# Substitutions in an antibody Fv against a YlxR domain-containing protein

The starting design is an antibody Fv whose VH and VL loops both rest on the target, a YlxR domain-containing protein from the Terrabacteria group. None of these binders was made or assayed, so every structure and binding effect is a prediction.

Target sequence: MARKKKIPVRTCLGCQEKQSKRELVRIVRTPESEIKLDPTGKANGRGTYVCPSEDCLEKALKKDKLKKALNTGVSEEEKEKIRTEWDQFQK

Starting design: VH: QVQLQQSGPRLVRPSQTLSLTCAISGDSITNSAIAWSWIRQSPSRGLEWLGRTYYYEKWSNDYAVSVKSRITVNPDTSRNQFTLQLNSVTPEDTALYYCARMGLLPPSGDKAYWGQGTLVTVSS VL: QSALTQPASVSGSPGQSITISCTGTSSNIGGYYLVTWYQQHPDKAPKVLLYYNNKRASGVSSRFSGSKSGNTASLTISGLQAEDQADYHCSSRNYDDDLVFGGGTKLTVL

Structure prediction before any mutation:
């Protein structure tokens, strides 16, 4: 049988809906323990995905969702850095 | 006040290389939030995304599968512009060519700025 | 042949609602990819109307709405106005990460 290309699907950390990972914004913890947006999806490290909407970003930043997804503590300062990066990439 | 100004020849012979330039004002080609893109439009195929170049930590390119073997998109940081080169053209490459400023993050096109368009005819 | 199928033309009278369809496959619209709609007036570049299937771009009237079911997306324009006369295009990414478009629909307001 012909081999079919698999569509990589991920779940949005904010709303829990599934989308192709190409339609989502990746948040990554790098091997150097930096937490940042990964706009190309190519950064090394543990990642999680968020729909490209401010509502989903804010849901993903609540409570311990990032901590659990990235297996690391995430400070309020780091969350604010993510919001700032998000706004910069939405220009 | 972002503006994209296109230039380049409007007639190209089959088998030759189509070359177009897009000059950027009101933004920098090294803006890491942006992917600098080429799109064309023809009556038979409608709009077709061709490819993009972008700077995020390093320069990268993505090209549409249909033209991947023939296309190059190059930045020119000193002139704040980027180019399209499409090799080995045929009359099927006749189209209205646009450059576009598109977001690197999805959705890439929601705040796009487009150049004025250049109608390129490929014929002998 | 365009990757997504749209009707070539649609017409309506001022005040009516019209719907433009955009049909793809499981490799694009049907496969967890989001739809963008563009409006293009004569001799102008396209501009974004809707993204994420149904989200309006900044400054776009609430008369424009979108939906998606299976392989088909729909753009609905309610309260049709003369300035809505334009070409309308849909797009989606596909599993090759290409941006693919419909063939376009000419809307005539009579």
């Amino acid at each position: 049988m012909a081999r079919k290309k698999k569509i990589p699907v991920r779940t949005c950390l904010g709303c829990q809906e599934k989308q192709s990972k190409r339609e989502l914004v990746r948040i990554v913890r790098t091997p150097e323990s930096e937490i940042k947006l990964d706009p190309t999806g190519k950064a090394n490290g543990r990642g999680t995905y968020v729909c490209p909407s401010e509502d989903c970003l804010e849901k993903a930043l609540k409570k311990d969702k990032l901590k659990k997804a990235l297996n690391t503590g995430v400070s309020e300062e780091e969350k604010e850095k993510i919001r700032t990066e998000w706004d910069q990439f939405q220009k | 006040q972002v503006q994209l100004q296109q230039s380049g020849p409007r007639l190209v012979r089959p088998s030759q290389t189509l070359s177009l330039t897009c000059a950027i004002s009101g933004d920098s080609i090294t803006n890491s939030a942006i992917a600098w893109s080429w799109i064309r439009q023809s009556p038979s195929r409608g709009l077709e995304w061709l490819g993009r170049t972008y700077y995020y930590e390093k320069w990268s390119n993505d090209y549409a599968v249909s033209v991947k073997s023939r296309i190059t998109v190059n930045p020119d940081t000193s002139r704040n512009q980027f180019t399209l080169q499409l090799n080995s053209v045929t009359p099927e490459d006749t189209a209205l060519y646009y450059c576009a400023r598109m977001g690197l993050l999805p959705p890439s096109g929601d705040k796009a700025y487009w150049g004025q368009g250049t109608l390129v005819t490929v014929s002998s | 042949q365009s990757a997504l199928t749209q009707p070539a033309s649609v017409s309506g009278s001022p005040g009516q609602s019209i719907t433009i369809s955009c049909t793809g496959t499981s490799s694009n619209i049907g496969g967890y990819y989001l739809v963008t709609w563009y409006q293009q007036h004569p001799d102008k570049a396209p501009k974004v109307l809707l993204y994420y299937n149904n989200k309006r771009a900044s400054g776009v009237s609430s008369r424009f709405s979108g939906s998606k079911s299976g392989n088909t997306a729909s753009l609905t324009i309610s309260g049709l106005q003369a300035e809505d006369q334009a070409d309308y295009h849909c797009s989606s990414r596909n599993y090759d990460d290409d941006l693919v478009f419909g063939g376009g629909t000419k809307l005539t307001v009579l």

Numbering runs sequentially along each chain. Binder residues carry a VH or VL label, and unlabelled residues belong to the target.

VH Tyr56 and VH Leu105 lie against Pro39 and Phe89, while VH Glu57 forms a salt bridge with Lys36. The first VL loop covers Gln19, Ser20 and Glu23, and VL Asp96 and VL Asp97 pair with Lys5 and Arg22, respectively. Each mutant is compared with the template, the best design so far.

## VH p.Ser32Trp, VH p.Pro106Phe and VL p.Ser26Met

VH Ser32 grazes Phe89, VH Pro106 rests on Glu23 and Val25, and VL Ser26 brushes Lys4 and Ile7. What do larger, more hydrophobic replacements do?

They are predicted to weaken binding and are dropped. VH Trp32 reaches Gln88 and Phe89, and VH Phe106 meets Val25, Pro52, Trp86, Phe89 and Gln90. However, VL Met26 finds no stable partner, VH Tyr54 leaves Thr40, and VH Leu104 leaves Pro39. The added bulk may unseat neighbouring residues.

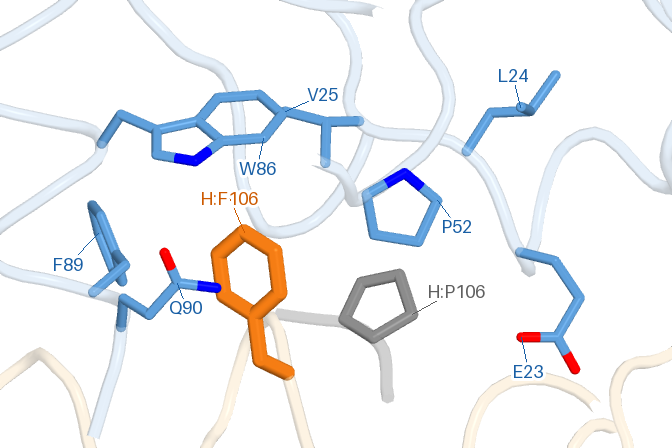
VH p.Pro106Phe, old side chain gray and new orange, with target residues including Val25, Pro52 and Phe89 in blue. In every panel, a dashed line is a polar contact in that particular model; the text goes by what most predictions agree on, which may be fewer bonds.

## VH p.Arg101Thr and VL p.Tyr32Phe

VH Arg101 skims Lys91. VL Tyr32 lies against Val9, Lys18, Gln19 and Ser20, sharing a backbone hydrogen bond with the last. Do the charge and the hydroxyl matter?

Computed binding stays about level, and the template is kept. VL Phe32 makes the same contacts, suggesting that the ring and backbone do the work.

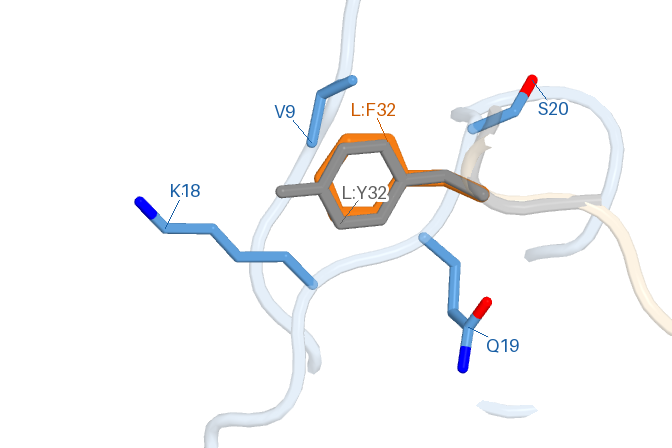
VL p.Tyr32Phe beside target Val9, Lys18, Gln19 and Ser20.

## VH p.Ser32Thr and VH p.Lys111Ala

VH Ser32 and VH Lys111 only brush Phe89 and Gln90, respectively. What follows from changing both?

The predicted effect is neutral, so the template stands. VH Thr32 still grazes Phe89, and VH Ala111 has no lasting contact. VL Tyr52 gains Cys51, perhaps offsetting the packing that VH Tyr54 and VH Leu104 lose.

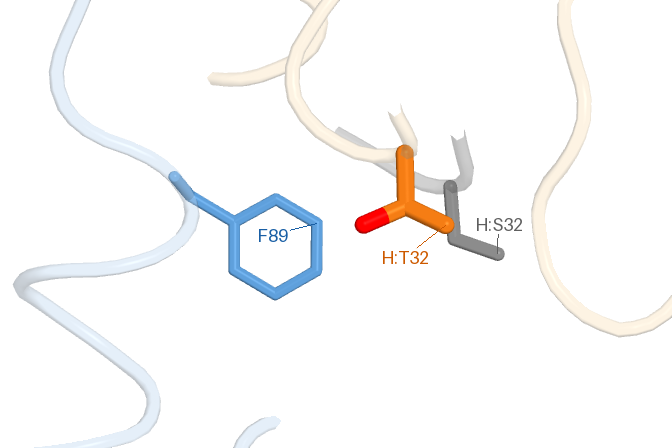
VH p.Ser32Thr near target Phe89.

## VH p.Pro106Gln, VL p.Leu34Met and VL p.Tyr52Arg

VH Pro106 meets Glu23 and Val25, VL Leu34 meets Gln19 and Glu23, and VL Tyr52 rests on Pro52. How do flexible side chains fare here?

This mutant is a comparable predicted binder and is not carried forward. VH Gln106 leans on Pro52 and hydrogen-bonds to its backbone. Both VL replacements preserve the old contacts, which may explain why little changes.

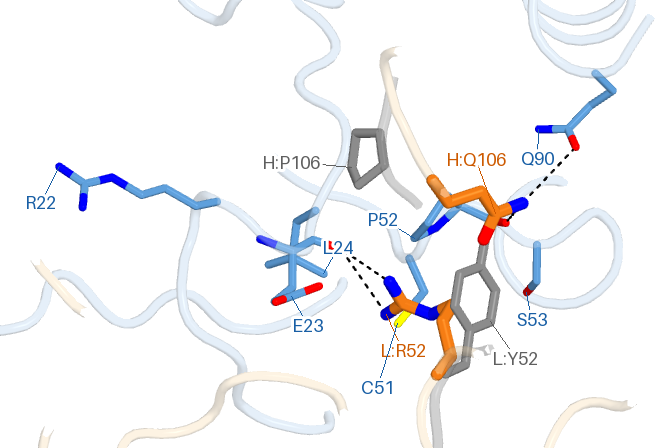
VH p.Pro106Gln and VL p.Tyr52Arg around target Glu23, Cys51 and Pro52.

## VH p.Tyr54Met and VH p.Glu57Asn

VH Tyr54 sits against Thr40, and VH Glu57 pairs with Lys36. What happens without the ring and the charge?

Computed binding goes down sharply, and the template stays. VH Met54 only skims Thr40 and Lys42, while neutral VH Asn57 hardly reaches Lys36. The lost salt bridge is the likelier cause, since earlier mutants shed the Thr40 contact at little cost, but neither substitution is tried alone.

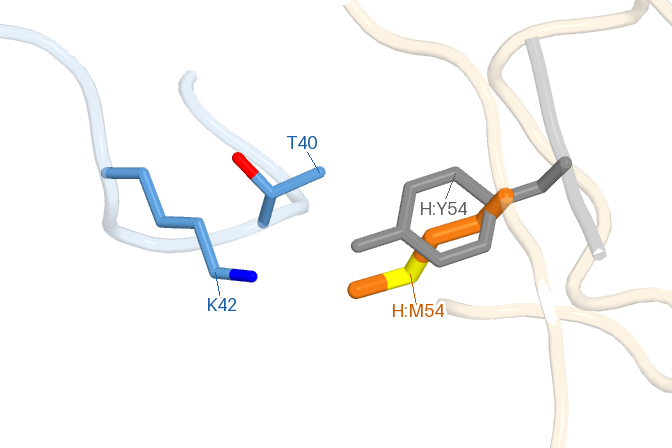
VH p.Tyr54Met near target Thr40 and Lys42.

## VH p.Arg101Asn, VH p.Lys111Ile and VL p.Tyr95Thr

VH Arg101 grazes Lys91, VH Lys111 grazes Gln90, and VL Tyr95 rests on Ile7. What comes of replacing two positive charges and a ring?

The combination is predicted to strengthen binding and becomes the template. VL Thr95 fits against Lys5 and Ile7, while VH Asn101 and VH Ile111 lightly touch Lys91. Elsewhere, VH Ser32 settles on Phe89, VH Ile34 meets Lys91, and VH Ser108 hydrogen-bonds to Glu23, though VH Leu104 loosens from Pro39. Less positive charge near Lys91 may help, as may the smaller VL side chain.

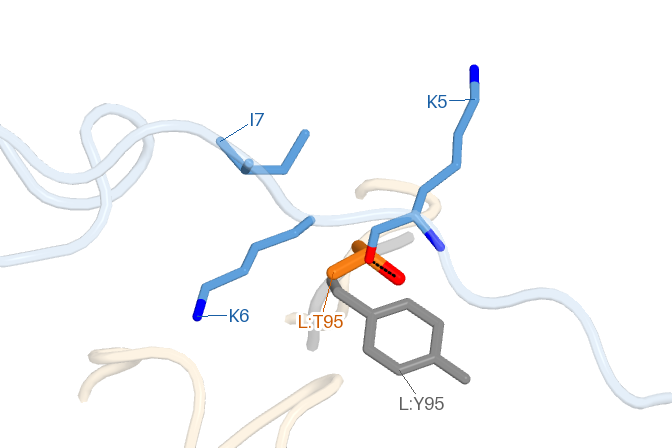
VL p.Tyr95Thr beside target Lys5, Lys6 and Ile7.

## VH p.Met102Asn, VH p.Pro106Tyr and VL p.Ser27Asp

In this template, VH Pro106 nestles against Glu23, Leu24 and Pro52. VH Met102 brushes Lys91, and VL Ser27 brushes Lys4. How does the interface respond?

The mutant is a much poorer predicted binder and is discarded. VL Asp27 gains a salt bridge with Lys4, but VH Tyr106 keeps only Pro52 and VH Asn102 has no steady partner. The VH Glu57 salt bridge, the VH Ser108 hydrogen bond and the VH Ser32 packing all disappear. An aromatic replacement for VH Pro106 may again be disturbing the fit.

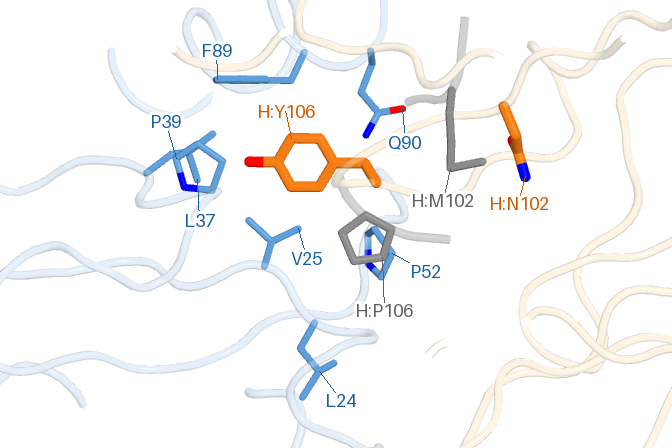
VH p.Pro106Tyr and VH p.Met102Asn with target residues including Leu24, Pro52 and Phe89.

## VH p.Tyr56Ser and VL p.Gly31Ala

VH Tyr56 lies across Pro39, Thr40 and Phe89, while VL Gly31 skims Ser20. What does shrinking one and enlarging the other do?

The predicted effect is strongly negative, leaving the template in place. VH Ser56 merely grazes Pro39 and Thr40, whereas VL Ala31 skims Ser20 as before. Loss of the ring probably dominates, because serine cannot span this largely nonpolar patch.

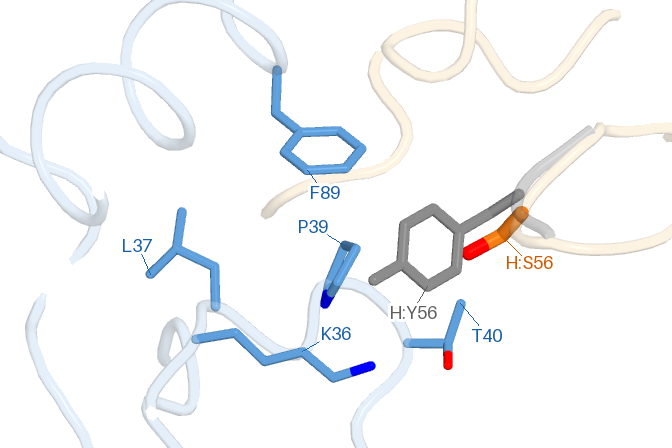
VH p.Tyr56Ser by target Pro39, Thr40 and Phe89.

## VH p.Tyr56Gln, VH p.Ala112Glu and VL p.Leu34Asn

VH Tyr56 covers that same patch, VH Ala112 brushes Lys91, and VL Leu34 holds Glu23 through packing and a backbone hydrogen bond. Can these polar replacements serve?

They are predicted to weaken binding greatly, and none is kept. VL Asn34 hydrogen-bonds to Glu23, but VH Gln56 only skims Thr40 and Lys42, and VH Glu112 finds no stable contact. The Fv shifts, and the first VH loop loses its packing against Phe89 and Lys91. Glutamine, though longer than serine, seems unable to replace the ring.

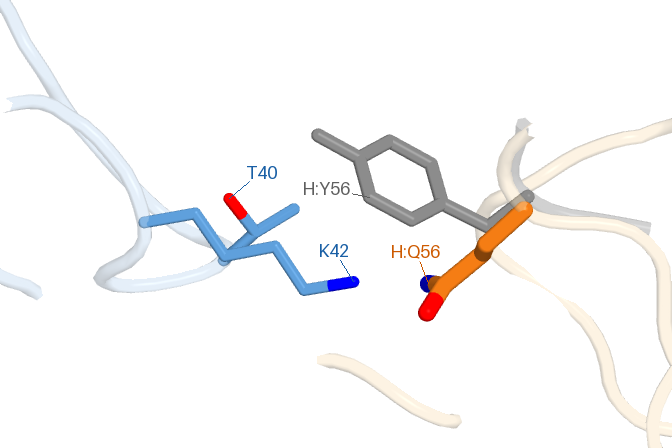
VH p.Tyr56Gln near target Thr40 and Lys42, with the template overlaid on the mutant's pose.

## VL p.Tyr52Val and VL p.Thr95Glu

VL Tyr52 rests on Cys51 and Pro52, and VL Thr95 on Lys5 and Ile7. What do a shorter side chain and an acid bring?

Computed binding hardly moves, so the template remains. Both new residues make only glancing contacts, and VL Glu95 forms no salt bridge despite nearby Lys5 and Lys6. Gains elsewhere may compensate, including a salt bridge from VL Asp96 to Lys4.

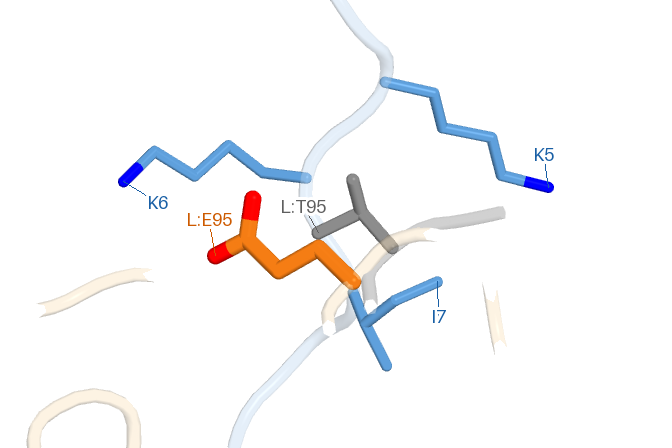
VL p.Thr95Glu near target Lys5, Lys6 and Ile7.

## VH p.Leu104Ile and VH p.Ser108Tyr

VH Leu104 grazes Pro39 and Thr40, and VH Ser108 hydrogen-bonds to Glu23. How much depends on them?

Apparently little: predicted binding is about the same, and the template is retained. VH Ile104 remains loosely engaged, and VH Tyr108 gives up the bond and brushes Arg22. New hydrogen bonds from the VH Asp110 backbone to Lys91 and from VL Arg93 to the Arg22 backbone may balance the loss.

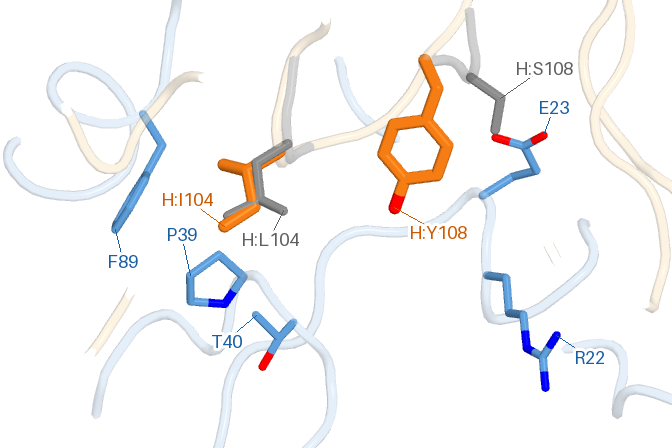
VH p.Leu104Ile and VH p.Ser108Tyr with target Arg22, Glu23, Pro39, Thr40 and Phe89.

## VH p.Asp110Lys and VL p.Thr95Ser

VH Asp110 forms a salt bridge with Lys91, and VL Thr95 meets Lys5 and Ile7. What results from reversing the charge and removing a methyl group?

The predicted effect is roughly neutral, and neither substitution is adopted. Both new side chains touch the target only lightly, while the VH Ser108 backbone gains a hydrogen bond to Glu23. Lys91 ends the target chain, where a salt bridge may be worth little.

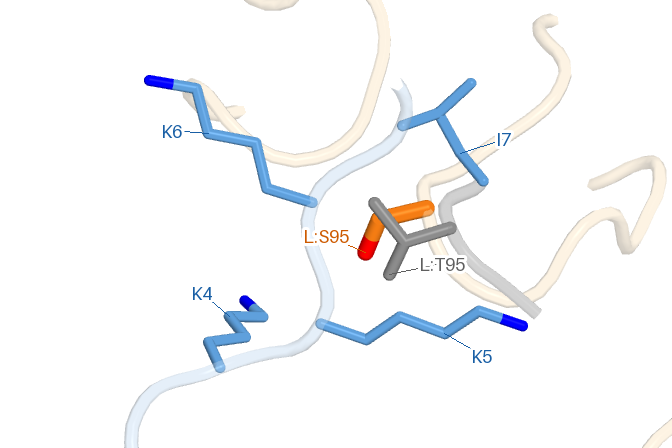
VL p.Thr95Ser beside target Lys4, Lys5, Lys6 and Ile7.

## VL p.Leu34Thr and VL p.Thr95Val

VL Leu34 lies against Glu23 and bonds to it through its backbone, while VL Thr95 meets Lys5 and Ile7. What if one position gains a hydroxyl and the other loses one?

Computed binding goes up, making this mutant the template. VL Thr34 keeps the old contacts and adds a side-chain hydrogen bond to Glu23. VL Val95 retains the packing, and its backbone hydrogen-bonds to Lys5 and Arg22. VL Tyr52 also gains Gln19 and Glu23. These compact, branched residues may seat VL more closely, though their contributions cannot be separated.

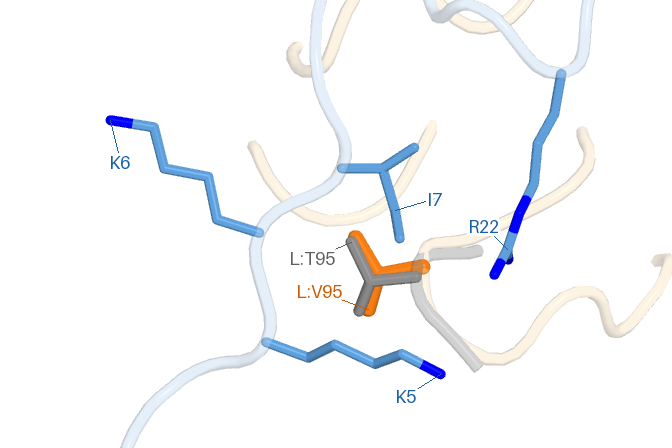
VL p.Thr95Val with target Lys5, Lys6, Ile7 and Arg22.

## VH p.Tyr56Ala, VH p.Asp110Thr and VL p.Tyr33Arg

VH Tyr56 spans Pro39, Thr40 and Phe89, VH Asp110 pairs with Lys91, and VL Tyr33 covers Ser20 and Glu23. How does this template take their replacement?

The result is a far poorer predicted binder, which is set aside. None of the new residues holds a steady contact, the pose moves, and the first VH loop slips from Phe89 and Lys91. Removing VH Tyr56 is again the leading suspect, although losing VL Tyr33 may contribute.

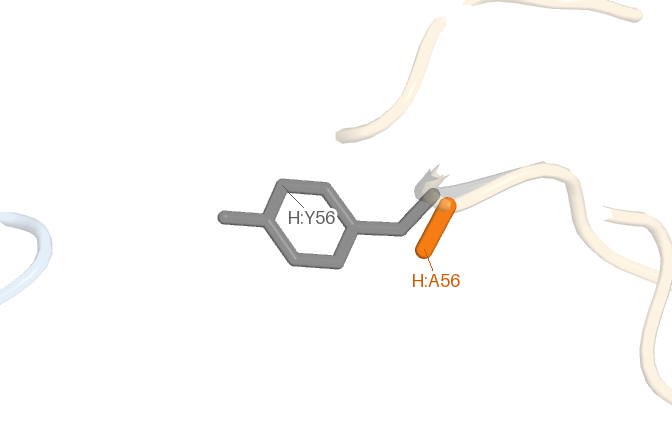
VH p.Tyr56Ala, with the template overlaid on the mutant's pose and no target residue near enough to draw.

## VH p.Tyr56Ser, VH p.Pro106Gly and VH p.Asp110Ser

VH Tyr56 and VH Asp110 have those same partners, and VH Pro106 touches Glu23, Leu24 and Pro52. What happens when all three shrink?

Computed binding falls steeply, and the template is unchanged. VH Gly106 makes a backbone hydrogen bond with Leu24, but VH Ser56 only brushes Lys42 and VH Ser110 disengages. The Fv shifts, bringing VH Arg52 near the like-charged Arg22 and again loosening the first VH loop. The missing ring probably matters most, and glycine may add unhelpful flexibility.

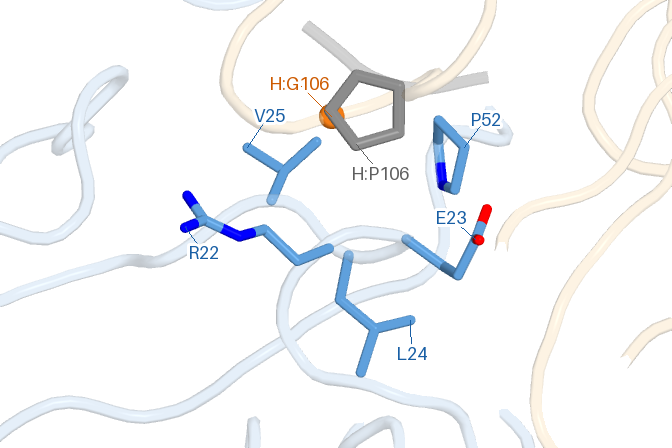
VH p.Pro106Gly among target Arg22, Glu23, Leu24, Val25 and Pro52.

## What this target wants from a binder

The best design carries VH p.Arg101Asn, VH p.Lys111Ile, VL p.Leu34Thr and VL p.Tyr95Val. It is a better predicted binder than the start, with a confidently modelled interface.

Final design: VH: QVQLQQSGPRLVRPSQTLSLTCAISGDSITNSAIAWSWIRQSPSRGLEWLGRTYYYEKWSNDYAVSVKSRITVNPDTSRNQFTLQLNSVTPEDTALYYCANMGLLPPSGDIAYWGQGTLVTVSS VL: QSALTQPASVSGSPGQSITISCTGTSSNIGGYYTVTWYQQHPDKAPKVLLYYNNKRASGVSSRFSGSKSGNTASLTISGLQAEDQADYHCSSRNVDDDLVFGGGTKLTVL

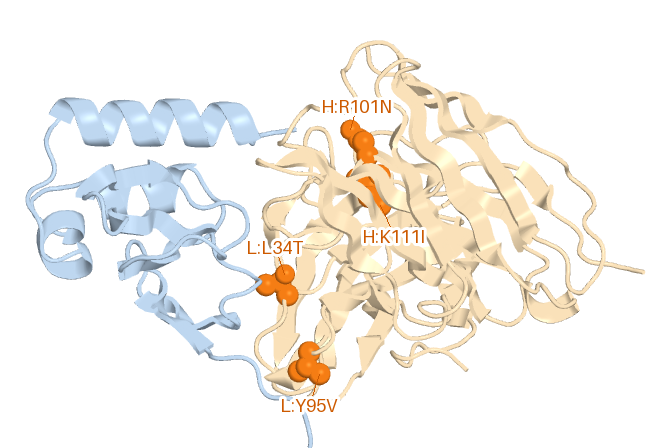
The final complex, target pale blue and binder pale orange, with side chains that differ from the start as orange spheres.

In VH, the predictions favor broad nonpolar cover over Pro39 and Phe89, supplied by VH Tyr56 and VH Leu105, and an acid at VH position 57 facing Lys36. Every mutant lacking that tyrosine or that salt bridge is a much poorer predicted binder, though each also carries other changes. Uncharged residues at VH positions 101 and 111 appear to suit the region near Lys91.

In VL, they favor keeping an aromatic ring at position 32, with threonine at 34 bonding to Glu23 and compact valine at 95 against Lys5 and Ile7. Acidic VL Asp97 remains paired with Arg22.

The predictions argue against small or polar replacements for VH Tyr56, neutralizing VH Glu57, and aromatic bulk in place of VH Pro106. A new contact seems to count for little when it comes at the expense of the existing fit.